# Reshaping a minibinder against an ArsR-type helix-turn-helix protein

The target is a bacterial HTH ArsR-type domain-containing protein, possibly one domain of it: MEEIKYEEEITDLADLFKIFGDSTRLKILYVLMKKEKNVTEITDDLNMTQSAVSHSLRILKTNKLVSARREGKAVYYSLADDHVKTIIAMGKEHIEED

The starting design is a minibinder of 90 residues: SPEDELLRNVAELLVEFFFDSEGEMPTEAQLAEMFRLLGADSPIFEKFAEEFAKAQSEVKKKVAGLSEEEMVDALFEKLKELFKKFKAKQ

Here is the predicted structure of the unmutated complex.
Amino acid sequence: MEEIKYEEEITDLADLFKIFGDSTRLKILYVLMKKEKNVTEITDDLNMTQSAVSHSLRILKTNKLVSARREGKAVYYSLADDHVKTIIAMGKEHIEED
Amino acid sequence: SPEDELLRNVAELLVEFFFDSEGEMPTEAQLAEMFRLLGADSPIFEKFAEEFAKAQSEVKKKVAGLSEEEMVDALFEKLKELFKKFKAKQ
Repeated sequence: MEEIKYEEEITDLADLFKIFGDSTRLKILYVLMKKEKNVTEITDDLNMTQSAVSHSLRILKTNKLVSARREGKAVYYSLADDHVKTIIAMGKEHIEED
Repeated sequence: SPEDELLRNVAELLVEFFFDSEGEMPTEAQLAEMFRLLGADSPIFEKFAEEFAKAQSEVKKKVAGLSEEEMVDALFEKLKELFKKFKAKQ
């Protein structure tokens, strides 16, 4: 029982880090750290195609790293919670250590 | 099936794109890119994207007023129908 829970936890954590381990998805998360944005703003910020941004946002939303809300016809994306910000900030701090 | 799994993933991405673009359907080039992003990087899917683009207004009408989940299901069935017809002509 405890061994099964441990293996599941390790697998889930590994899967989470795989979602973070894509440069396109990280770029999207990074621009959302400042404020929520719609897809046009994200594509303009990153100079990416809308298909690529929508694809990455679907993956991020499915994995609960971003949230979407609707305001009229527009859809705005934000980081799902402060844990996402913290993970990115800790990774950035680690790579900047001298 | 691998084909059904691909077409369902395309339907899901189409719905995401639809809401992200405030109700616009993708161009042929954007559709072809969606297939490539999902790992379907062969000429048959490039040609199918071209054929699907011709059905855009019909598809847009069929999904109007549906919930997001209903849109995915409707688009998946429509993609299966169109891909079957497309393959029969190749």

The site centers on a helical stretch of the target carrying Q50, S51, A52, S54, H55, L57, R58 and K61, with T49 in the loop just before it and V39 in another helix. Strands contribute R70, A74, V75 and Y77, and a loop adds K73. The binder faces this surface mainly with its first two helices and the loop between them.

All the structures and binding outcomes here come from computation, and none has been measured. Each mutant is built on the best design so far and compared with it.

## 1. F17→H

Is binding to the target preserved, improved, or reduced following F17→H? Sharply reduced, according to the prediction. In the starting design, F17 on the binder's first helix rests against the target's Q50 and S51. With histidine there, the binder cannot be placed reliably on the target. A smaller, more polar ring may cover this patch poorly, though we have no dependable new contacts to check that against. We keep F17.

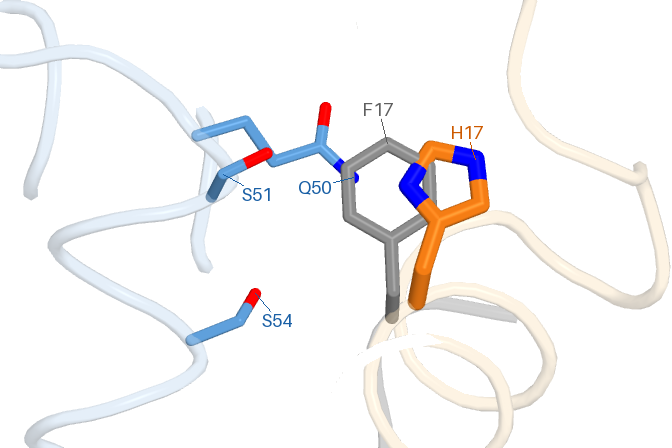
F17→H beside the target's Q50, S51 and S54, with the old side chain in gray, the new one in orange and target residues in blue. Each close-up shows one of several predicted models, with close polar atoms joined by dashes; the discussion ignores those that don't recur across predictions.

## 2. E16→K

Would E16→K make the binder better? Probably not; it looks far worse. The binder's E16, on helix 1, lies against the target's R58, forms a salt bridge with K61 and hydrogen-bonds to Y77. The lysine mutant has no trustworthy bound arrangement. Reversing the charge beside two positive target residues plausibly turns attraction into repulsion, and the swap is dropped.

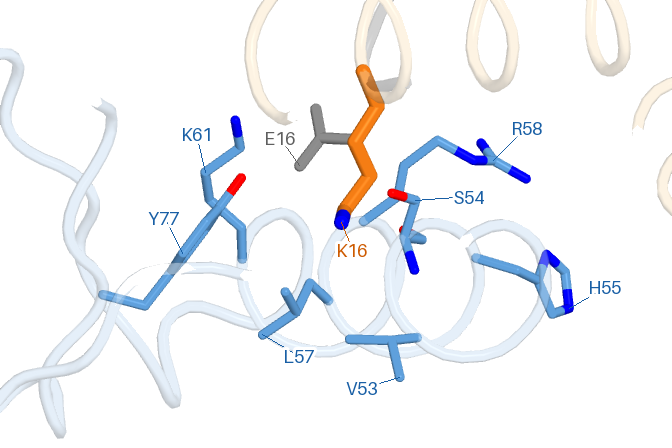
E16→K laid onto the earlier design's pose, near the target's L57, R58, K61 and Y77.

## 3. E22→K

Can you tell me whether E22→K damages the interface? Yes, predicted binding suffers badly. E22 sits in the loop after the binder's first helix and touches the target's K73 and A74. After the swap, the binder's position becomes uncertain. Although E22 makes no salt bridge, its negative charge may suit the neighborhood of K73, where another lysine would be repelled. E22 stays.

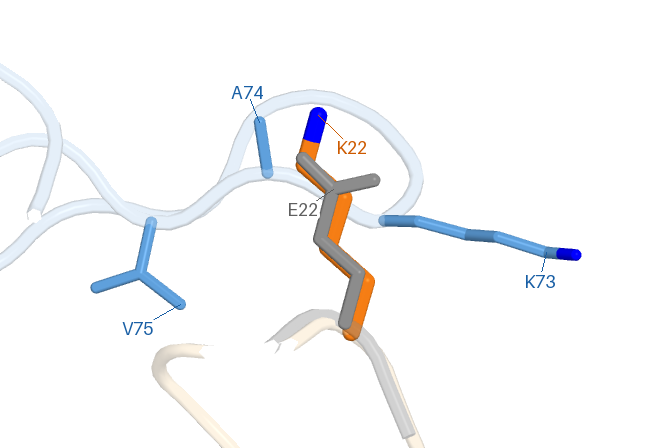
E22→K laid onto the earlier design's pose, with the target's K73, A74 and V75.

## 4. E33→V

Does E33→V preserve, improve, or reduce binding? It is predicted to reduce it greatly. From helix 2, the binder's E33 hydrogen-bonds to the target's T49 and nestles against both T49 and S51. The valine mutant yields no convincing complex. Valine's short, branched side chain cannot form hydrogen bonds, so it probably serves these hydroxyl-bearing residues poorly. We keep the glutamate.

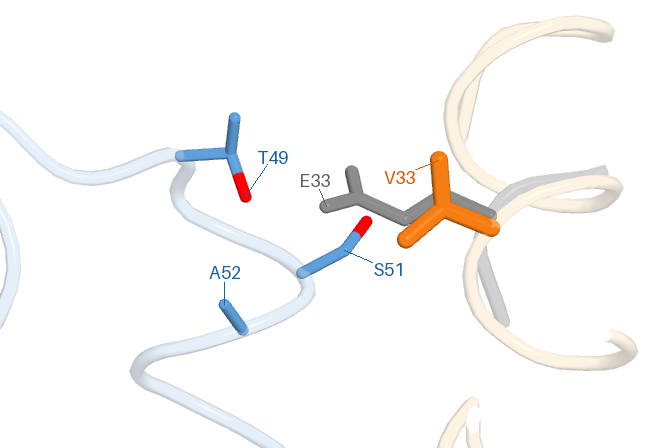
E33→V laid onto the earlier design's pose, with the target's T49, S51 and A52.

## 5. E12→W

Would E12→W give us a better binder? Probably not; it looks much worse. E12, on the binder's first helix, forms a salt bridge with the target's R58. With tryptophan, no dependable binding position emerges. An aromatic ring can stack against arginine in principle, but here it apparently cannot replace the charge pair. The starting design stands.

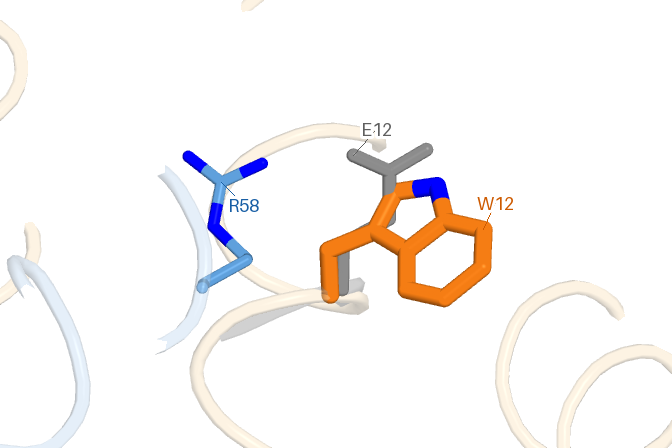
E12→W laid onto the earlier design's pose, beside the target's R58.

## 6. D20→M

Would you say that D20→M damages the interface? Yes, binding is expected to suffer severely. At the end of helix 1, the binder's D20 fits against the target's V39 and Y77 and hydrogen-bonds to S54 and Y77. The methionine mutant cannot be positioned with any certainty. Its longer, nonpolar side chain would give up those hydrogen bonds and might crowd the space. D20 remains.

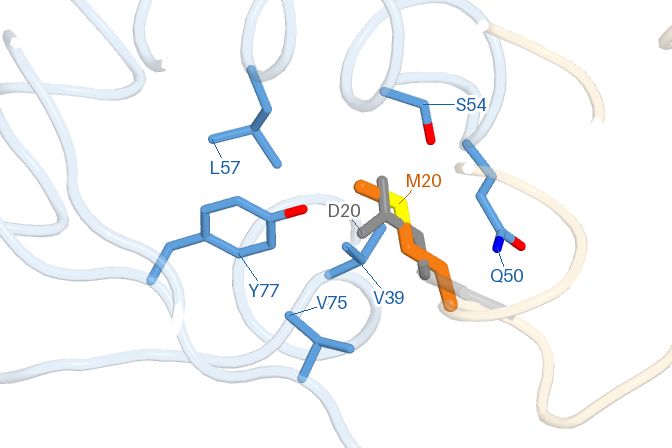
D20→M among the target's V39, S54, V75 and Y77.

## 7. E16→N

Is binding preserved, improved, or reduced after E16→N? Reduced, and by a wide predicted margin. Where the binder's glutamate reaches the target's R58, K61 and Y77, asparagine leaves us with no reliable complex to inspect. It is neutral, shorter and still polar, so it likely loses the salt bridge while offering little packing in return. We set it aside.

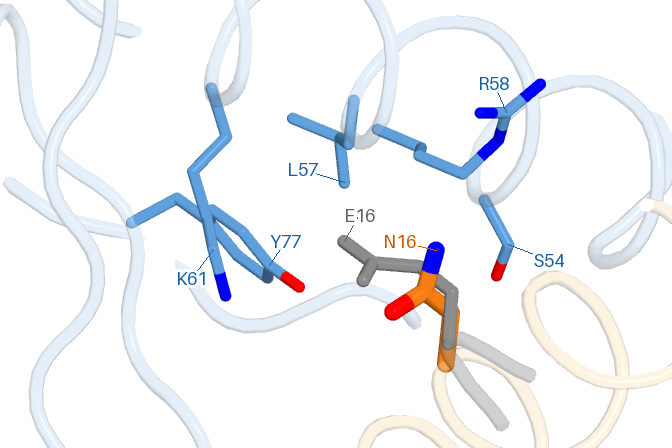
E16→N with the target's L57, R58, K61 and Y77.

## 8. E16→M

Would E16→M make the binder better? Probably, yes; predicted binding improves. The binder gives up its salt bridge to the target's K61 and this position's hydrogen bond to Y77, while M16 settles against L57, R58 and Y77. Elsewhere, the binder's S21 gains a hydrogen bond to the target's Q50.

Why might methionine differ from lysine and asparagine? A leucine, a tyrosine ring and the carbon stem of an arginine make a fairly greasy surface. Methionine seems to have the reach to cover it without bringing a positive charge. This mutant becomes the best design so far.

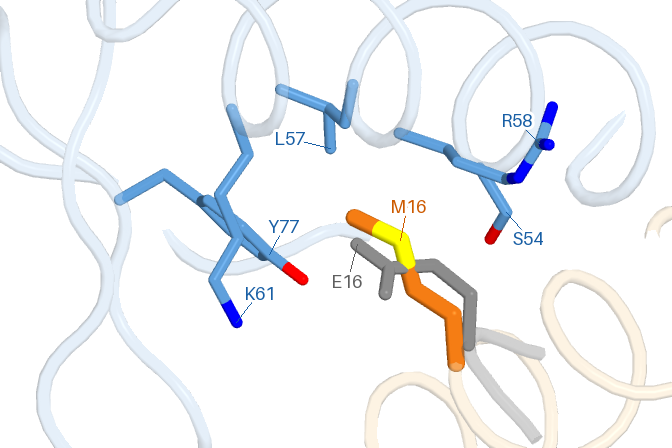
E16→M with the target's S54, L57, R58, K61 and Y77.

## 9. D20→M

With M16 now in the binder, can you tell me whether D20→M damages the interface? Yes, predicted binding again suffers heavily. Before the swap, D20 still touches the target's V39 and Y77 and hydrogen-bonds to S54 and Y77; afterward, the binder has no clear placement. Positions 16 and 20 both contact Y77, yet they appear to need different chemistry. We carry on with M16 and D20.

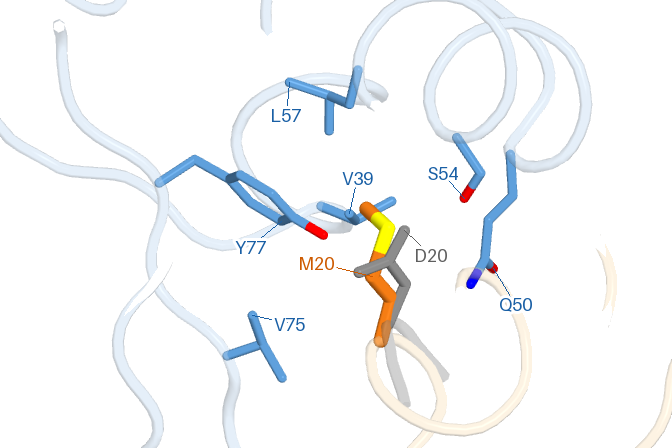
D20→M laid onto the earlier design's pose, near the target's V39, S54, L57 and Y77.

## 10. Q30→E

Is binding to the target preserved, improved, or reduced following Q30→E? Improved, the prediction says. Q30, on the binder's second helix, makes a backbone hydrogen bond with the target's S51, and E30 does the same. Meanwhile, the bond from the binder's S21 to the target's Q50 disappears. These contacts do not explain the gain, although added negative charge might suit a site rich in arginine and lysine. The best design so far now carries E16→M + Q30→E.

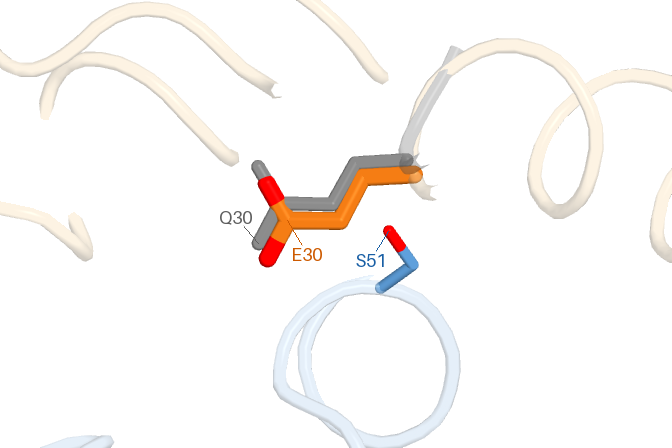
Q30→E beside the target's S51.

## 11. F45→Y

Would F45→Y make the binder better? Probably not; it looks about the same. Position 45 lies on the binder's third helix, and neither phenylalanine nor tyrosine makes lasting contact with the target. The added hydroxyl presumably has nothing to offer the interface, and F45 is retained.

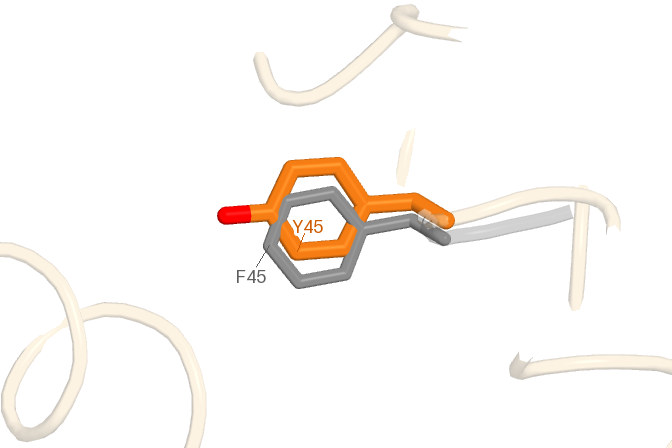
F45→Y in the binder, with no target residue close enough to be drawn.

## 12. E12→Y

Would you be able to tell me whether E12→Y harms the interface? Yes, computed binding falls steeply. In the best design so far, E12 both lies along the target's R58 and forms a salt bridge with it. Tyrosine still leans on R58 but cannot pair with its charge. The binder's M16 also loses touch with the target's Y77, as does the binder's L37 with the target's A52. As the tryptophan mutant suggests too, a ring seems a poor substitute for the acid. E12 stays.

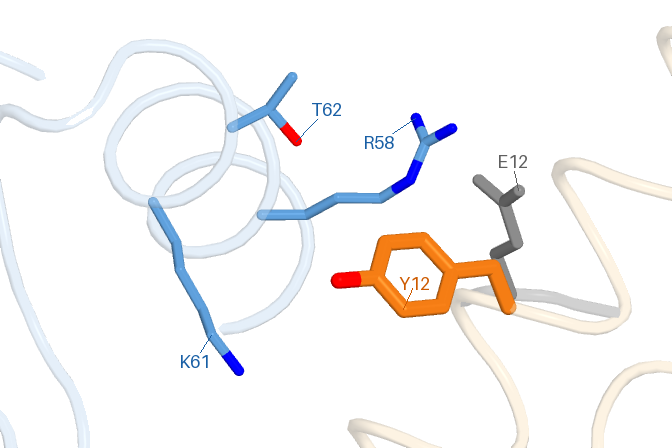
E12→Y with the target's R58, K61 and T62.

## 13. F19→D

Does F19→D leave binding preserved, improved, or reduced? Reduced, in the prediction. F19, on the binder's first helix, lies against the target's R70. Aspartate makes a salt bridge with that arginine, but the existing bridge from E68, on the binder's fourth helix, is lost. The binder thus trades one charge pair for another and gives up the ring's contact, which may account for the decline. We keep F19.

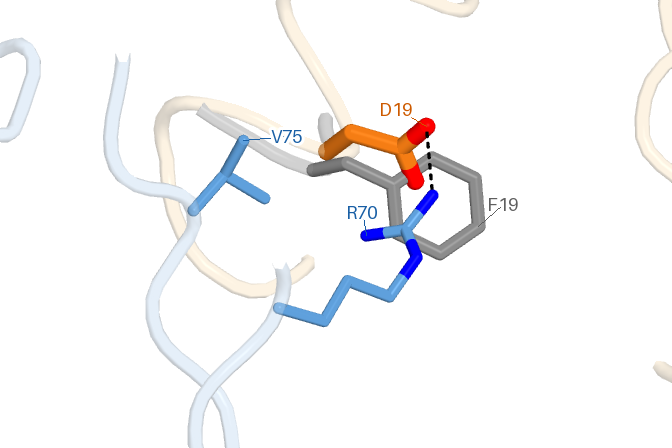
F19→D beside the target's R70 and V75.

## 14. L13→I

Would L13→I improve the binder? Probably not; it looks worse. L13 on the binder's first helix touches the target's S54 and H55, whereas isoleucine touches H55 and R58. The binder's M16 gains contact with the target's K61, but R58 loses its hydrogen bond and packing with the binder's N9, and its packing with E12. Isoleucine, which branches closer to the backbone, may disturb the arrangement around R58 without enough compensation. The swap is not carried forward.

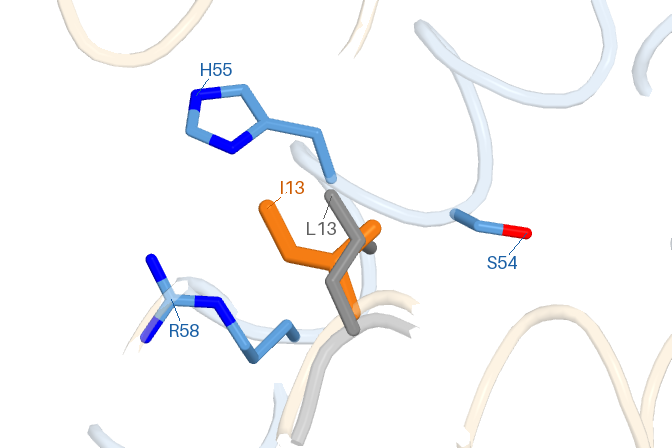
L13→I with the target's S54, H55 and R58.

## 15. E12→A

Can you tell me whether E12→A damages the interface? Yes, binding is predicted to suffer greatly. Alanine only grazes the target's R58, so the salt bridge is gone, and the binder's N9 no longer rests against that arginine. Two large side chains and one small one have now fared poorly at binder position 12. All lack the negative charge, which points to the salt bridge as the likely requirement. We keep E12.

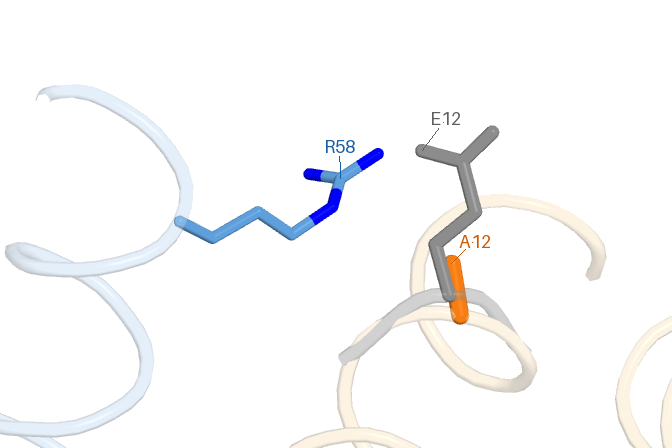
E12→A beside the target's R58.

## 16. L13→D

Is binding preserved, improved, or reduced following L13→D? Improved, as modelled. Leucine simply rests against the target's S54 and H55. Aspartate keeps the H55 contact, adds a hydrogen bond to it, and forms a salt bridge with R58. The target's S51 gains a hydrogen bond from the binder's E33 and contact with its M34, while losing the backbone bond with E30.

The binder's N9 lets go of R58, just as it does in the isoleucine mutant. The difference, we may infer, is that aspartate repays the loss with polar interactions of its own. L13→D joins the best design so far.

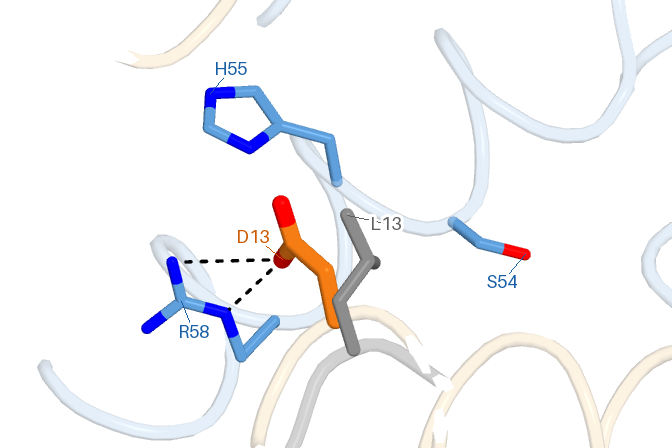
L13→D with the target's S54, H55 and R58.

## 17. D20→E

Would D20→E make the binder better? Probably not; it looks far worse. Glutamate keeps the contacts with the target's V39 and Y77 and the hydrogen bonds to S54 and Y77, and now also presses against S54. The binder's S21 gains a hydrogen bond to the target's Q50, while its E22 loses contact with the target's A74. These changes hardly explain so large a drop. Perhaps the extra carbon strains a snug fit, which would also agree with both methionine mutants at this position. D20 stays.

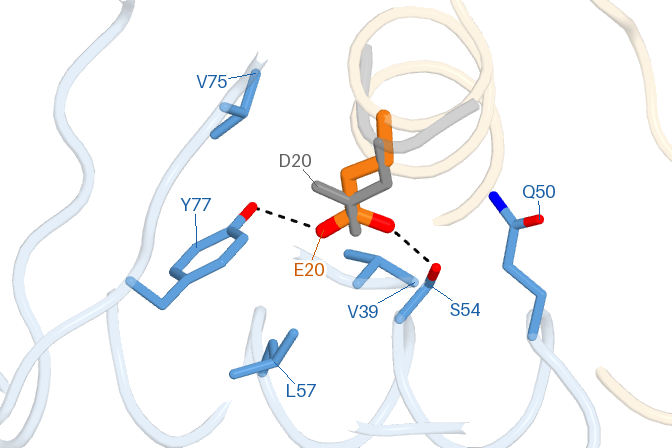
D20→E among the target's V39, Q50, S54 and Y77.

## What does this target want from a binder?

The best design overall carries L13→D + E16→M + Q30→E. It is predicted to bind far better than the starting design, and its interface is modelled with confidence.

Its sequence is: SPEDELLRNVAEDLVMFFFDSEGEMPTEAELAEMFRLLGADSPIFEKFAEEFAKAQSEVKKKVAGLSEEEMVDALFEKLKELFKKFKAKQ

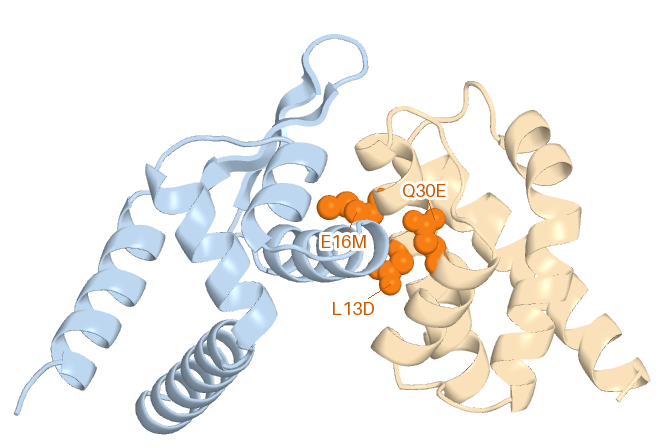
The whole final complex, with the target in pale blue, the binder in pale orange and the side chains that differ from the start as orange spheres.

The predictions favor a first helix that combines acids with well-placed nonpolar side chains. Binder position 12 does best with glutamate, paired with the target's R58, and position 13 with aspartate, engaging both H55 and R58. Position 20 favors aspartate specifically, hydrogen-bonded to the target's S54 and Y77. Between them, position 16 favors methionine, long and uncharged, against the target's S54, L57, R58 and Y77. The binder's phenylalanines are worth keeping, F17 against the target's Q50 and S51, and F19 against R70, which also pairs with the binder's E68.

Beyond that helix, the predictions favor glutamate at binder position 22 near the target's K73, at 33 for hydrogen bonds to T49 and S51, and at 30 beside S51, though the reason for that last preference is unclear. The binder's M34, L37 and L38 complete the contact around the target's S51, A52 and H55, but no mutant tests them.

What should we avoid? The predictions disfavor lysine at binder positions 16 or 22, asparagine at 16, removing the acid at 12 or 33, lengthening the side chain at 20, isoleucine at 13, and the polar replacements tried at 17 and 19. They also caution against trusting a swap because it looks conservative or adds a salt bridge: we have to ask what its neighbors lose as well.